Scientist: The target is the transcriptional regulatory protein AfsQ1 from Chloroflexota, possibly just one domain: MILAKRRIFVIEDDMPARAVMQAFLEQAGATVGFDRWGRDTTERLRTFAPVDVLLLDLMLPNGVTGFEIFAEIRAAPEFSNLPIIAVSAMDRDLALPLTRSQGFAGFIPKPIQMRSFARQVAKILSGGQVWGDYD

The starting design is a 90-residue minibinder: PSREEKERELRELLGAGMDLESAVELAMFITALVDPDDPDRYENAEMVYDLGGIRALERIMEEYPGLIGVAELAEDLKDRVREYYAKFLQ

A model of the two together, with the target as the first chain:
Amino acid sequence: MILAKRRIFVIEDDMPARAVMQAFLEQAGATVGFDRWGRDTTERLRTFAPVDVLLLDLMLPNGVTGFEIFAEIRAAPEFSNLPIIAVSAMDRDLALPLTRSQGFAGFIPKPIQMRSFARQVAKILSGGQVWGDYD
Amino acid sequence: PSREEKERELRELLGAGMDLESAVELAMFITALVDPDDPDRYENAEMVYDLGGIRALERIMEEYPGLIGVAELAEDLKDRVREYYAKFLQ
């Protein structure tokens, strides 16, 4: 399994999107933790640790953005090197420069492509580049 | 899309089998059909109910009990289809 023994944390408030991501990541061998509101995220990550990658929606409810959560997590020294992948419906032309400049590990547009999603995450984890293409 | 286009797609998804990709594709299509913001949600729920969508959602829960997110989605969709279908009949 392409994600065997990987521990992946997902921040996604939309239940159907979360269900889809969880299903395909777990089928690929990952252990998945999740949070939907981005509250106490650093502490939830500590409880879930070790964490190989965080999948983070840029557009969360109540005016919370994934960029704010990114900054909060990076303020914790134990997560300074944690790969964080943006998984979002945010417009690609807006999202790419923002996510690249802030140090995200990649960008995967929603709706996720079921046939490639786990492979895209695995590619990023192995040092590859995924920035909004649907190949 | 027209009612006829929705029905055609739903019949195809219901016939596609219970591999994970097909099951998720069906669940996501039903999610859209019974979206609380869809003005046609009651007619769409009638379509889902009449074509055996409740049984298909139950099969997803039976086939993937260890995928908790998928099982919860399928249960939520069953409840919503039943609720909207009941209102359609009224």
């Amino acid at each position: 399994m392409i994600l065997a023994k990987r521990r992946i944390f997902v921040i996604e408030d939309d239940m159907p999107a979360r269900a889809v991501m969880q299903a395909f990541l777990e089928q690929a061998g990952a252990t998945v933790g999740f949070d939907r509101w981005g509250r106490d995220t650093t502490e939830r990550l500590r409880t879930f640790a070790p964490v190989d990658v965080l999948l983070l929606d840029l557009m969360l409810p109540n005016g919370v953005t994934g960029f704010e959560i990114f900054a909060e997590i990076r303020a914790a020294p134990e997560f300074s090197n944690l790969p964080i992948i943006a998984v979002s419906a945010m417009d690609r032309d807006l999202a790419l420069p923002l996510t690249r400049s802030q140090g995200f590990a990649g960008f995967i547009p929603k709706p996720i492509q079921m046939r490639s999603f786990a492979r895209q995450v695995a590619k990023i984890l192995s040092g590859g580049q995924v920035w909004g293409d649907y190949d | 899309p027209s009612r006829e286009e929705k029905e055609r797609e739903l019949r195809e998804l219901l016939g596609a089998g219970m591999d994970l990709e097909s099951a998720v594709e069906l669940a996501m299509f039903i999610t859209a059909l019974v979206d609380p913001d869809d003005p046609d949600r009651y007619e769409n729920a009638e379509m889902v109910y009449d074509l055996g969508g409740i049984r298909a959602l139950e099969r997803i829960m039976e086939e993937y009990p260890g995928l908790i997110g998928v099982a919860e989605l399928a249960e939520d969709l069953k409840d919503r289809v039943r609720e909207y279908y009941a209102k359609f009949l009224q």

Where do they meet?

Colleague: On a largely helical, hydrophobic patch. The binder's helix 2 lies against target Pro16, Val20, Phe24, Gln27, Met114 and Arg115, while its helix 5 reaches target Pro16 and Ala19. All structures and binding effects here are computed predictions, not laboratory measurements.

Scientist: Binder Leu20, in helix 2, rests on target Phe24 and Gln27, and binder Leu67, in a loop, grazes target Ala23 and Glu26. Which way does binding move with Leu20Met + Leu67Met?

Colleague: Downward, by prediction. No reliable pose emerges, so contacts can't explain why.

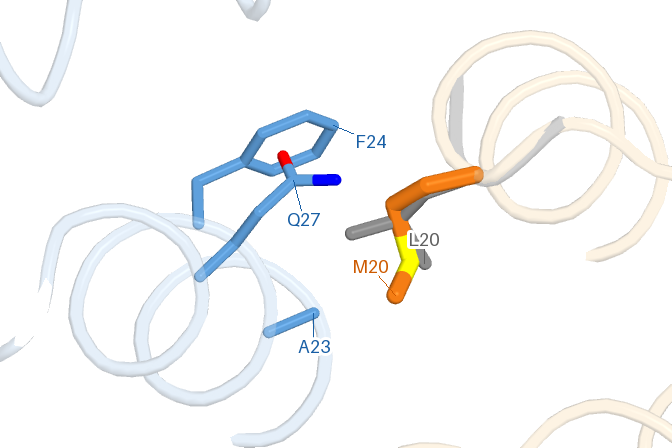
Leu20Met near target Ala23, Phe24 and Gln27, with the old side chain gray, the new orange and target residues blue. Dashes in these pictures mark polar contacts in a single prediction; only those that persist from model to model count as bonds in the text.

Scientist: Does Leu20Tyr alone, at that same contact, enhance binding?

Colleague: No, it reduces predicted binding. The pose is uncertain, but a rigid ring may fit less well than leucine.

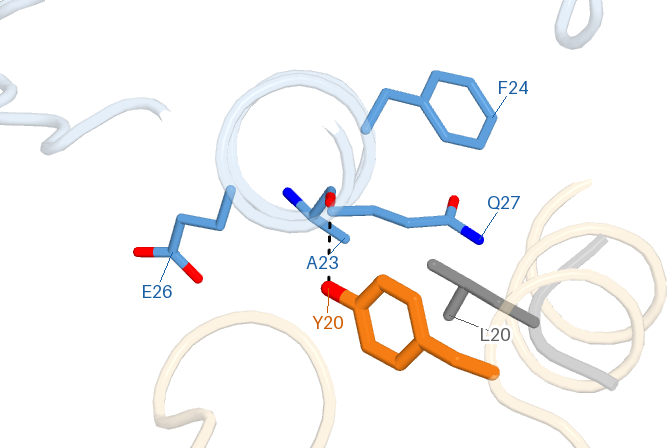
Leu20Tyr near target Ala23, Phe24, Glu26 and Gln27.

Scientist: Binder Val24, in helix 2, sits against target Val20, Phe24 and Met114, and binder Glu72, in helix 5, brushes target Met15. Is Val24Tyr + Glu72Lys likely to hurt?

Colleague: Yes, it's expected to. There's no dependable pose, and either crowding or the charge reversal could be responsible.

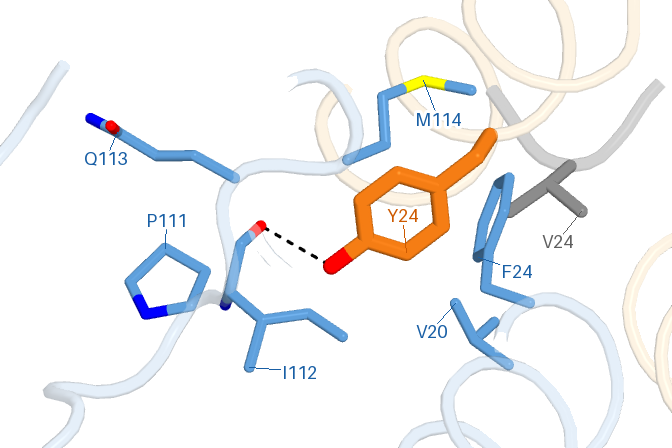
Val24Tyr near target Val20, Phe24 and Met114.

Scientist: Where does binding go with Leu20Phe + Glu72Arg, facing target Phe24 and Met15 respectively?

Colleague: Down, in the prediction, with no settled pose. Phenylalanine may share tyrosine's difficulty, though arginine confounds the comparison.

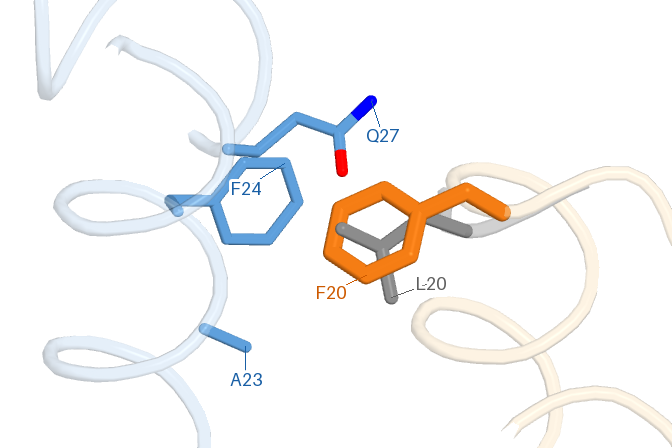
Leu20Phe near target Ala23, Phe24 and Gln27.

Scientist: Binder Glu25, in helix 2, leans on target Met114. Does Leu20Gln + Glu25Leu enhance binding?

Colleague: No, modelled binding weakens, and the placement is unclear. A polar amide may be a poor substitute for leucine against target Phe24.

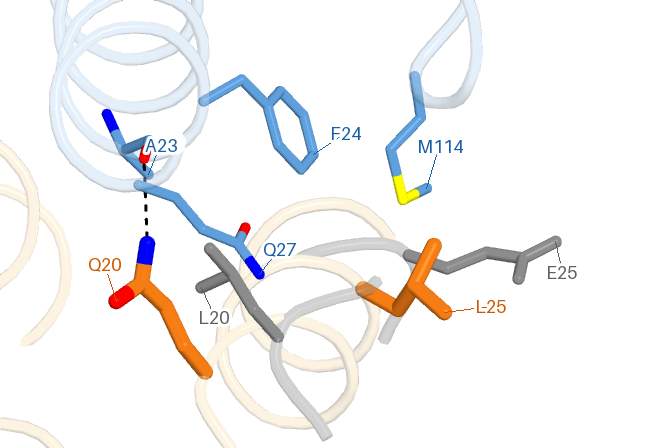
Leu20Gln + Glu25Leu near target Ala23, Phe24, Gln27 and Met114.

Scientist: Binder Tyr84, in helix 5, has no lasting target contact. Would Leu20Asp + Tyr84Gln hurt?

Colleague: Yes, that's the prediction, without a trustworthy pose. Burying aspartate's charge could be costly, or losing tyrosine could disturb the binder's fold.

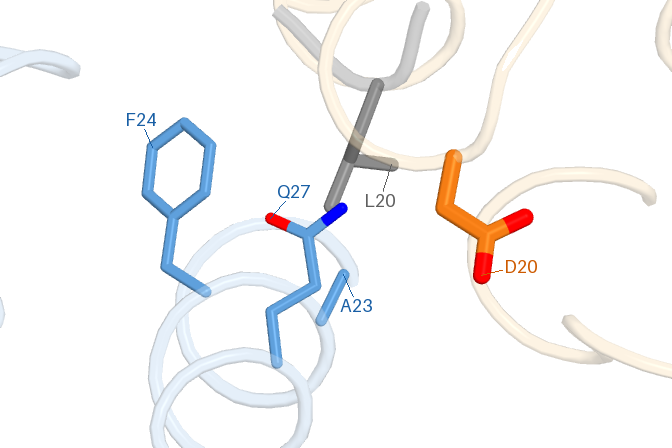
Leu20Asp near target Ala23, Phe24 and Gln27.

Scientist: Which direction does binding take with Leu20Trp + Glu72Leu, again opposite target Phe24 and Met15?

Colleague: Downward, as computed. The arrangement is unresolved, so tryptophan being too bulky is only a guess.

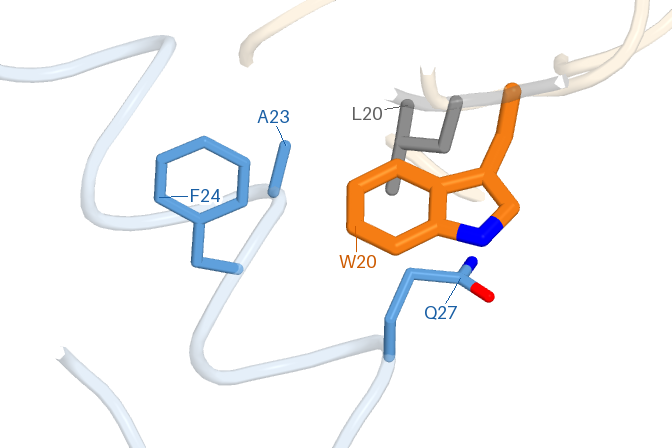
Leu20Trp near target Ala23, Phe24 and Gln27.

Scientist: Does Val24Arg, amid target Val20, Phe24 and Met114, enhance binding?

Colleague: No, predicted binding falls. No convincing pose appears, but a long, charged side chain probably suits those hydrophobic neighbours poorly.

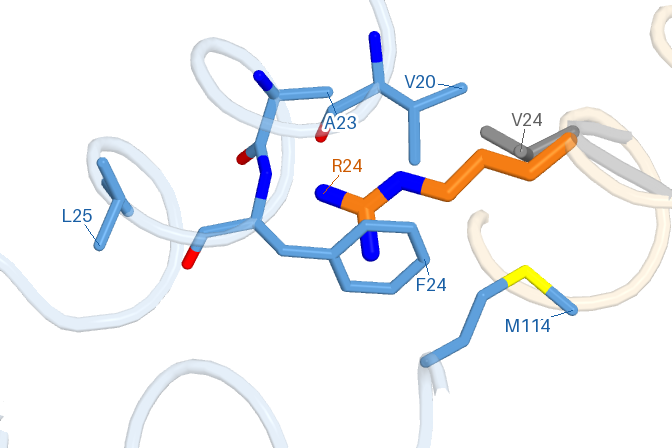
Val24Arg, laid onto the earlier design's pose, near target Val20, Phe24 and Met114.

Scientist: Is Val24Ile + Glu72Arg, at that cluster and target Met15, likely to hurt?

Colleague: Yes, it's predicted to, and the docking is uncertain. Even one extra carbon may be too much, but Glu72Arg also appears in an earlier losing variant. The starting design remains the incumbent.

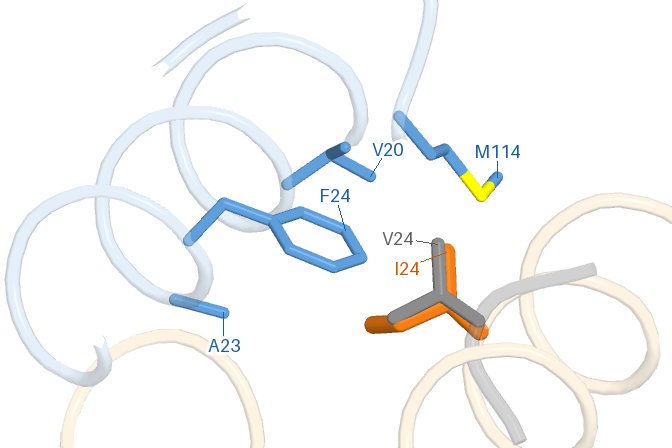
Val24Ile near target Val20, Ala23, Phe24 and Met114.

Scientist: Binder Ile68, in helix 5, makes no consistent target contact. Which way does binding move with Ile68Ser?

Colleague: Upward, by prediction, making this the incumbent. Serine hydrogen-bonds to target Gln22 and Glu26, with a backbone hydrogen bond to the latter too. Binder Leu67 now meets target Gln27, and binder Glu72 packs against target Met15 and forms a salt bridge with target Arg18. A small polar residue plausibly lets the helix settle against this polar edge.

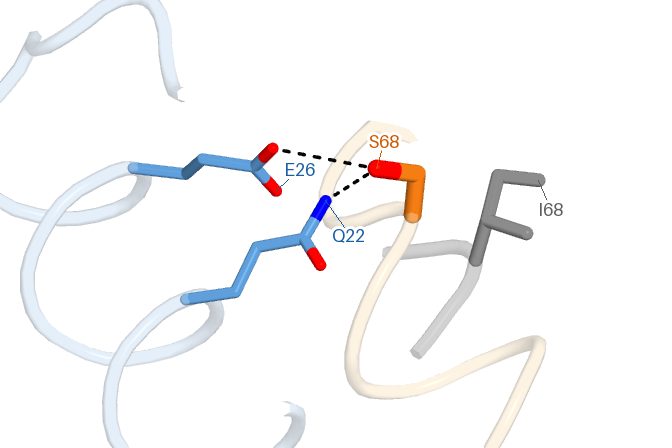
Ile68Ser near target Gln22 and Glu26.

Scientist: Does Glu25Phe + Ser68Lys, replacing that serine and the glutamate beside target Met114, enhance binding?

Colleague: No, computed binding drops sharply, leaving no reliable pose. Lysine may be too long for serine's place, though phenylalanine could also be responsible.

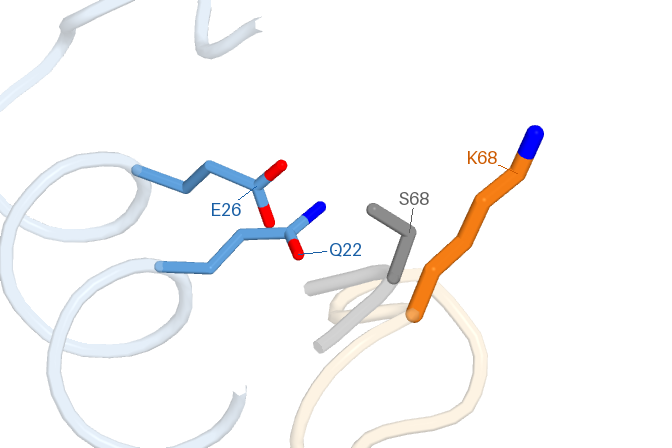
Ser68Lys near target Gln22 and Glu26.

Scientist: Binder Ala23, in helix 2, has no steady partner, while binder Leu67 lies against target Glu26 and Gln27. Would Ala23Val + Leu67Ser hurt?

Colleague: No, predicted binding stays about the same, so the incumbent stands. Valine finds no partner either, the new serine only skims target Gln22, and binder Ser68 loses its hydrogen bonds to the target. Those bonds alone may therefore not explain the gain from Ile68Ser.

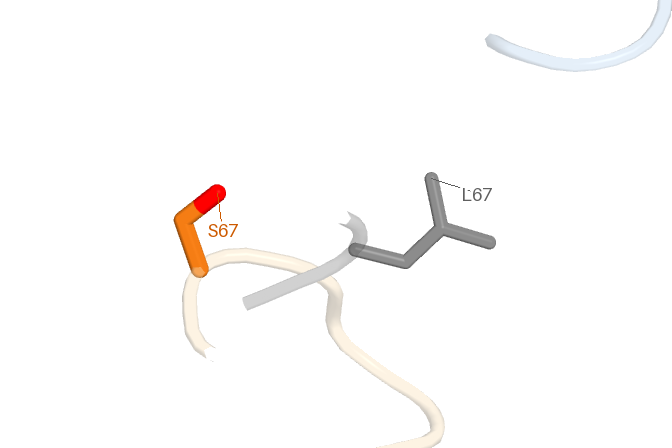
Leu67Ser, with the old binder laid onto the new pose and no target residue close enough to draw.

Scientist: Binder Glu21, in helix 2, touches target Phe24 and forms a salt bridge with target Arg115. Binder Asp76, in helix 5, touches target Met15. Where does binding go with Glu21Ile + Asp76Phe?

Colleague: Sharply upward in the prediction, and this becomes the incumbent. Isoleucine contacts target Phe24, Met114 and Arg115, and phenylalanine covers target Met15 and Pro16. Binder Gly69 gains a backbone hydrogen bond to target Glu26, while binder Val70 and Leu73 lose some packing. Better hydrophobic coverage probably helps, but neither mutation is isolated.

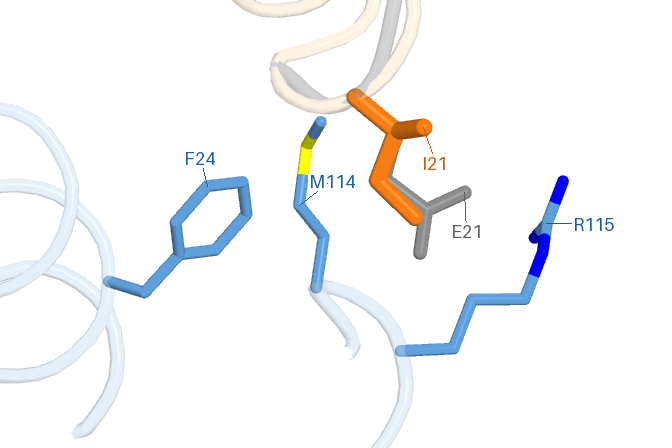
Glu21Ile near target Phe24, Met114 and Arg115.

Scientist: Binder Leu73, in helix 5, rests on target Pro16, and binder Leu20 still meets target Phe24 and Gln27. Does Leu20Asn + Leu73Val enhance binding?

Colleague: No, it greatly reduces modelled binding, with no credible pose. Shortening one leucine and making the other polar may weaken packing on both helices.

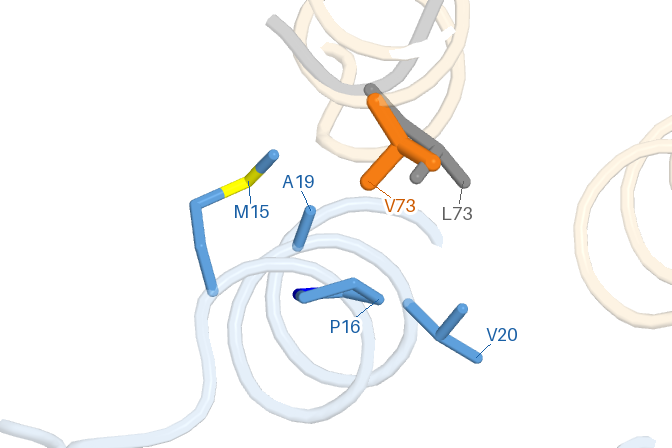
Leu73Val, laid onto the earlier design's pose, near target Met15, Pro16, Ala19 and Val20.

Scientist: Binder Tyr64, in a loop, grazes target Gln27, and binder Val70, in helix 5, grazes target Ala23. Is Tyr64Ala + Val70Met likely to hurt?

Colleague: Yes, it's predicted to hurt badly. Methionine packs against target Ala23, and binder Leu20 and Leu73 gain contacts. However, binder Ile21 leaves target Met114, and binder Ser68 loses its hydrogen bonds to target Glu26. Methionine's length or tyrosine's absence may shift the binder.

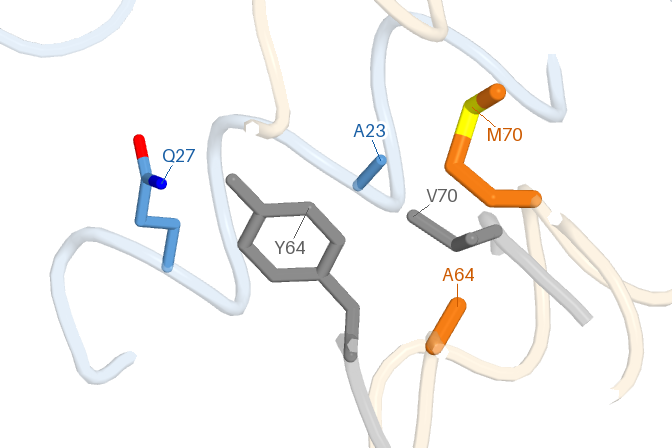
Tyr64Ala + Val70Met near target Ala23 and Gln27.

Scientist: Binder Glu25 now only brushes target Met114. Which direction does binding take with Leu20Thr + Glu25Val?

Colleague: Steeply downward, as computed, with no clear pose. Both replacements are beta-branched, which could destabilize helix 2.

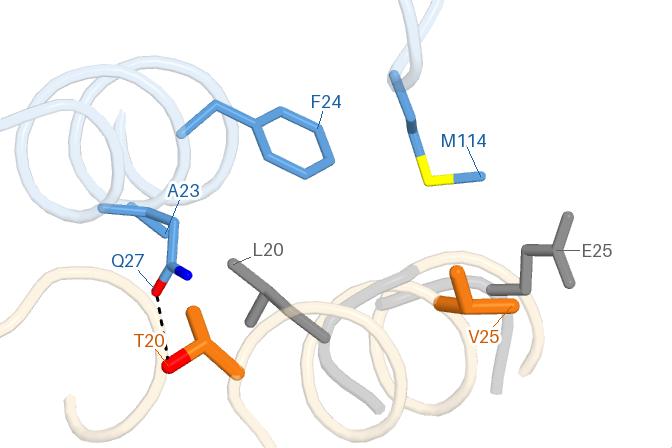
Leu20Thr + Glu25Val near target Ala23, Phe24, Gln27 and Met114.

Scientist: Does Leu73Trp, over target Pro16, enhance binding?

Colleague: No, predicted binding declines. Tryptophan spans target Met15, Pro16, Ala19 and Val20, and binder Leu20 and Leu67 reach target Ala23. But binder Met28, Thr31 and Leu67 lose target Val20, Pro16 and Gln27, respectively. The large ring seems to gain its contacts at the expense of helix 2.

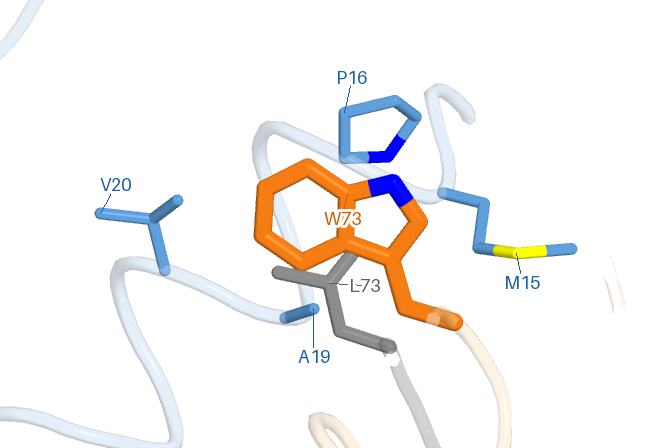
Leu73Trp near target Met15, Pro16, Ala19 and Val20.

Scientist: Binder Ile21 contacts target Phe24, Met114 and Arg115, and binder Gly69, in helix 5, has its backbone bond to target Glu26. Would Ile21Glu + Gly69Glu hurt?

Colleague: No, it's expected to help, and it becomes the incumbent. Binder Glu21 touches target Phe24 and regains its salt bridge with target Arg115. Binder Glu69 packs against target Arg18, Gln22 and Phe34, with a salt bridge to that arginine and a backbone hydrogen bond to that glutamine. Binder Leu67 and Ser68 also gain contacts with target Gln22. Binder Leu20 trades target Phe24 for Ala23, and binder Val24 loses target Val20. Pairing acids with arginines plausibly helps, though the two mutations can't be separated.

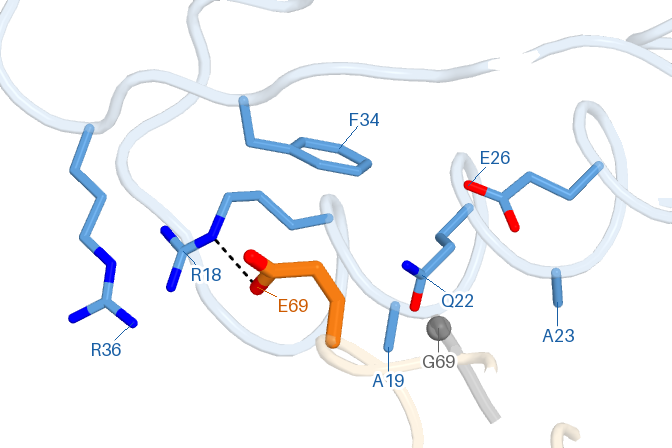
Gly69Glu near target Arg18, Gln22, Glu26 and Phe34.

Scientist: Which design is best overall?

Colleague: This one, carrying Ile68Ser + Gly69Glu + Asp76Phe. It's predicted to bind far better than the start, with a confidently modelled interface: PSREEKERELRELLGAGMDLESAVELAMFITALVDPDDPDRYENAEMVYDLGGIRALERIMEEYPGLSEVAELAEFLKDRVREYYAKFLQ

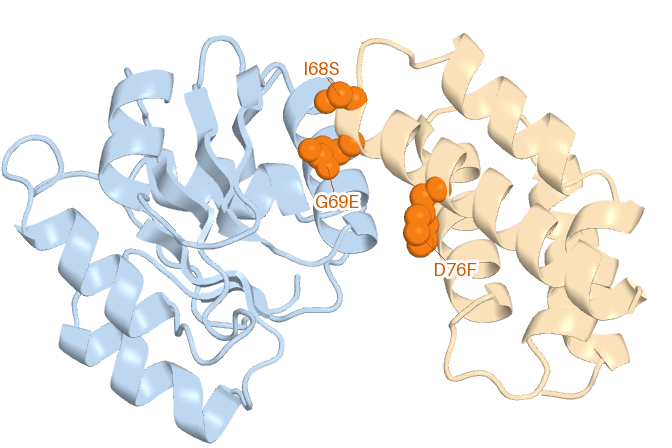
The final complex, with the target pale blue, the binder pale orange and side chains that differ from the start as orange spheres.

Scientist: What does this target want from a binder?

Colleague: The predictions favor modest hydrophobic side chains on helix 2: binder Leu20 against target Ala23 and Gln27, binder Val24 against target Phe24 and Met114, and binder Met28, with Thr31 nearby, over target Pro16. On helix 5, they favor binder Val70, Leu73 and Phe76, which together cover target Met15, Pro16, Ala19 and Ala23.

Around that core, they favor a small polar residue at binder position 68, beside target Gln22, and binder glutamates at 21, 69 and 72, paired with target Arg115, Arg18 and Arg36, respectively.

They disfavor replacing binder Leu20 or Val24, although only Leu20Tyr and Val24Arg show that in isolation. They also disfavor tryptophan at 73, where added bulk appears to displace existing contacts.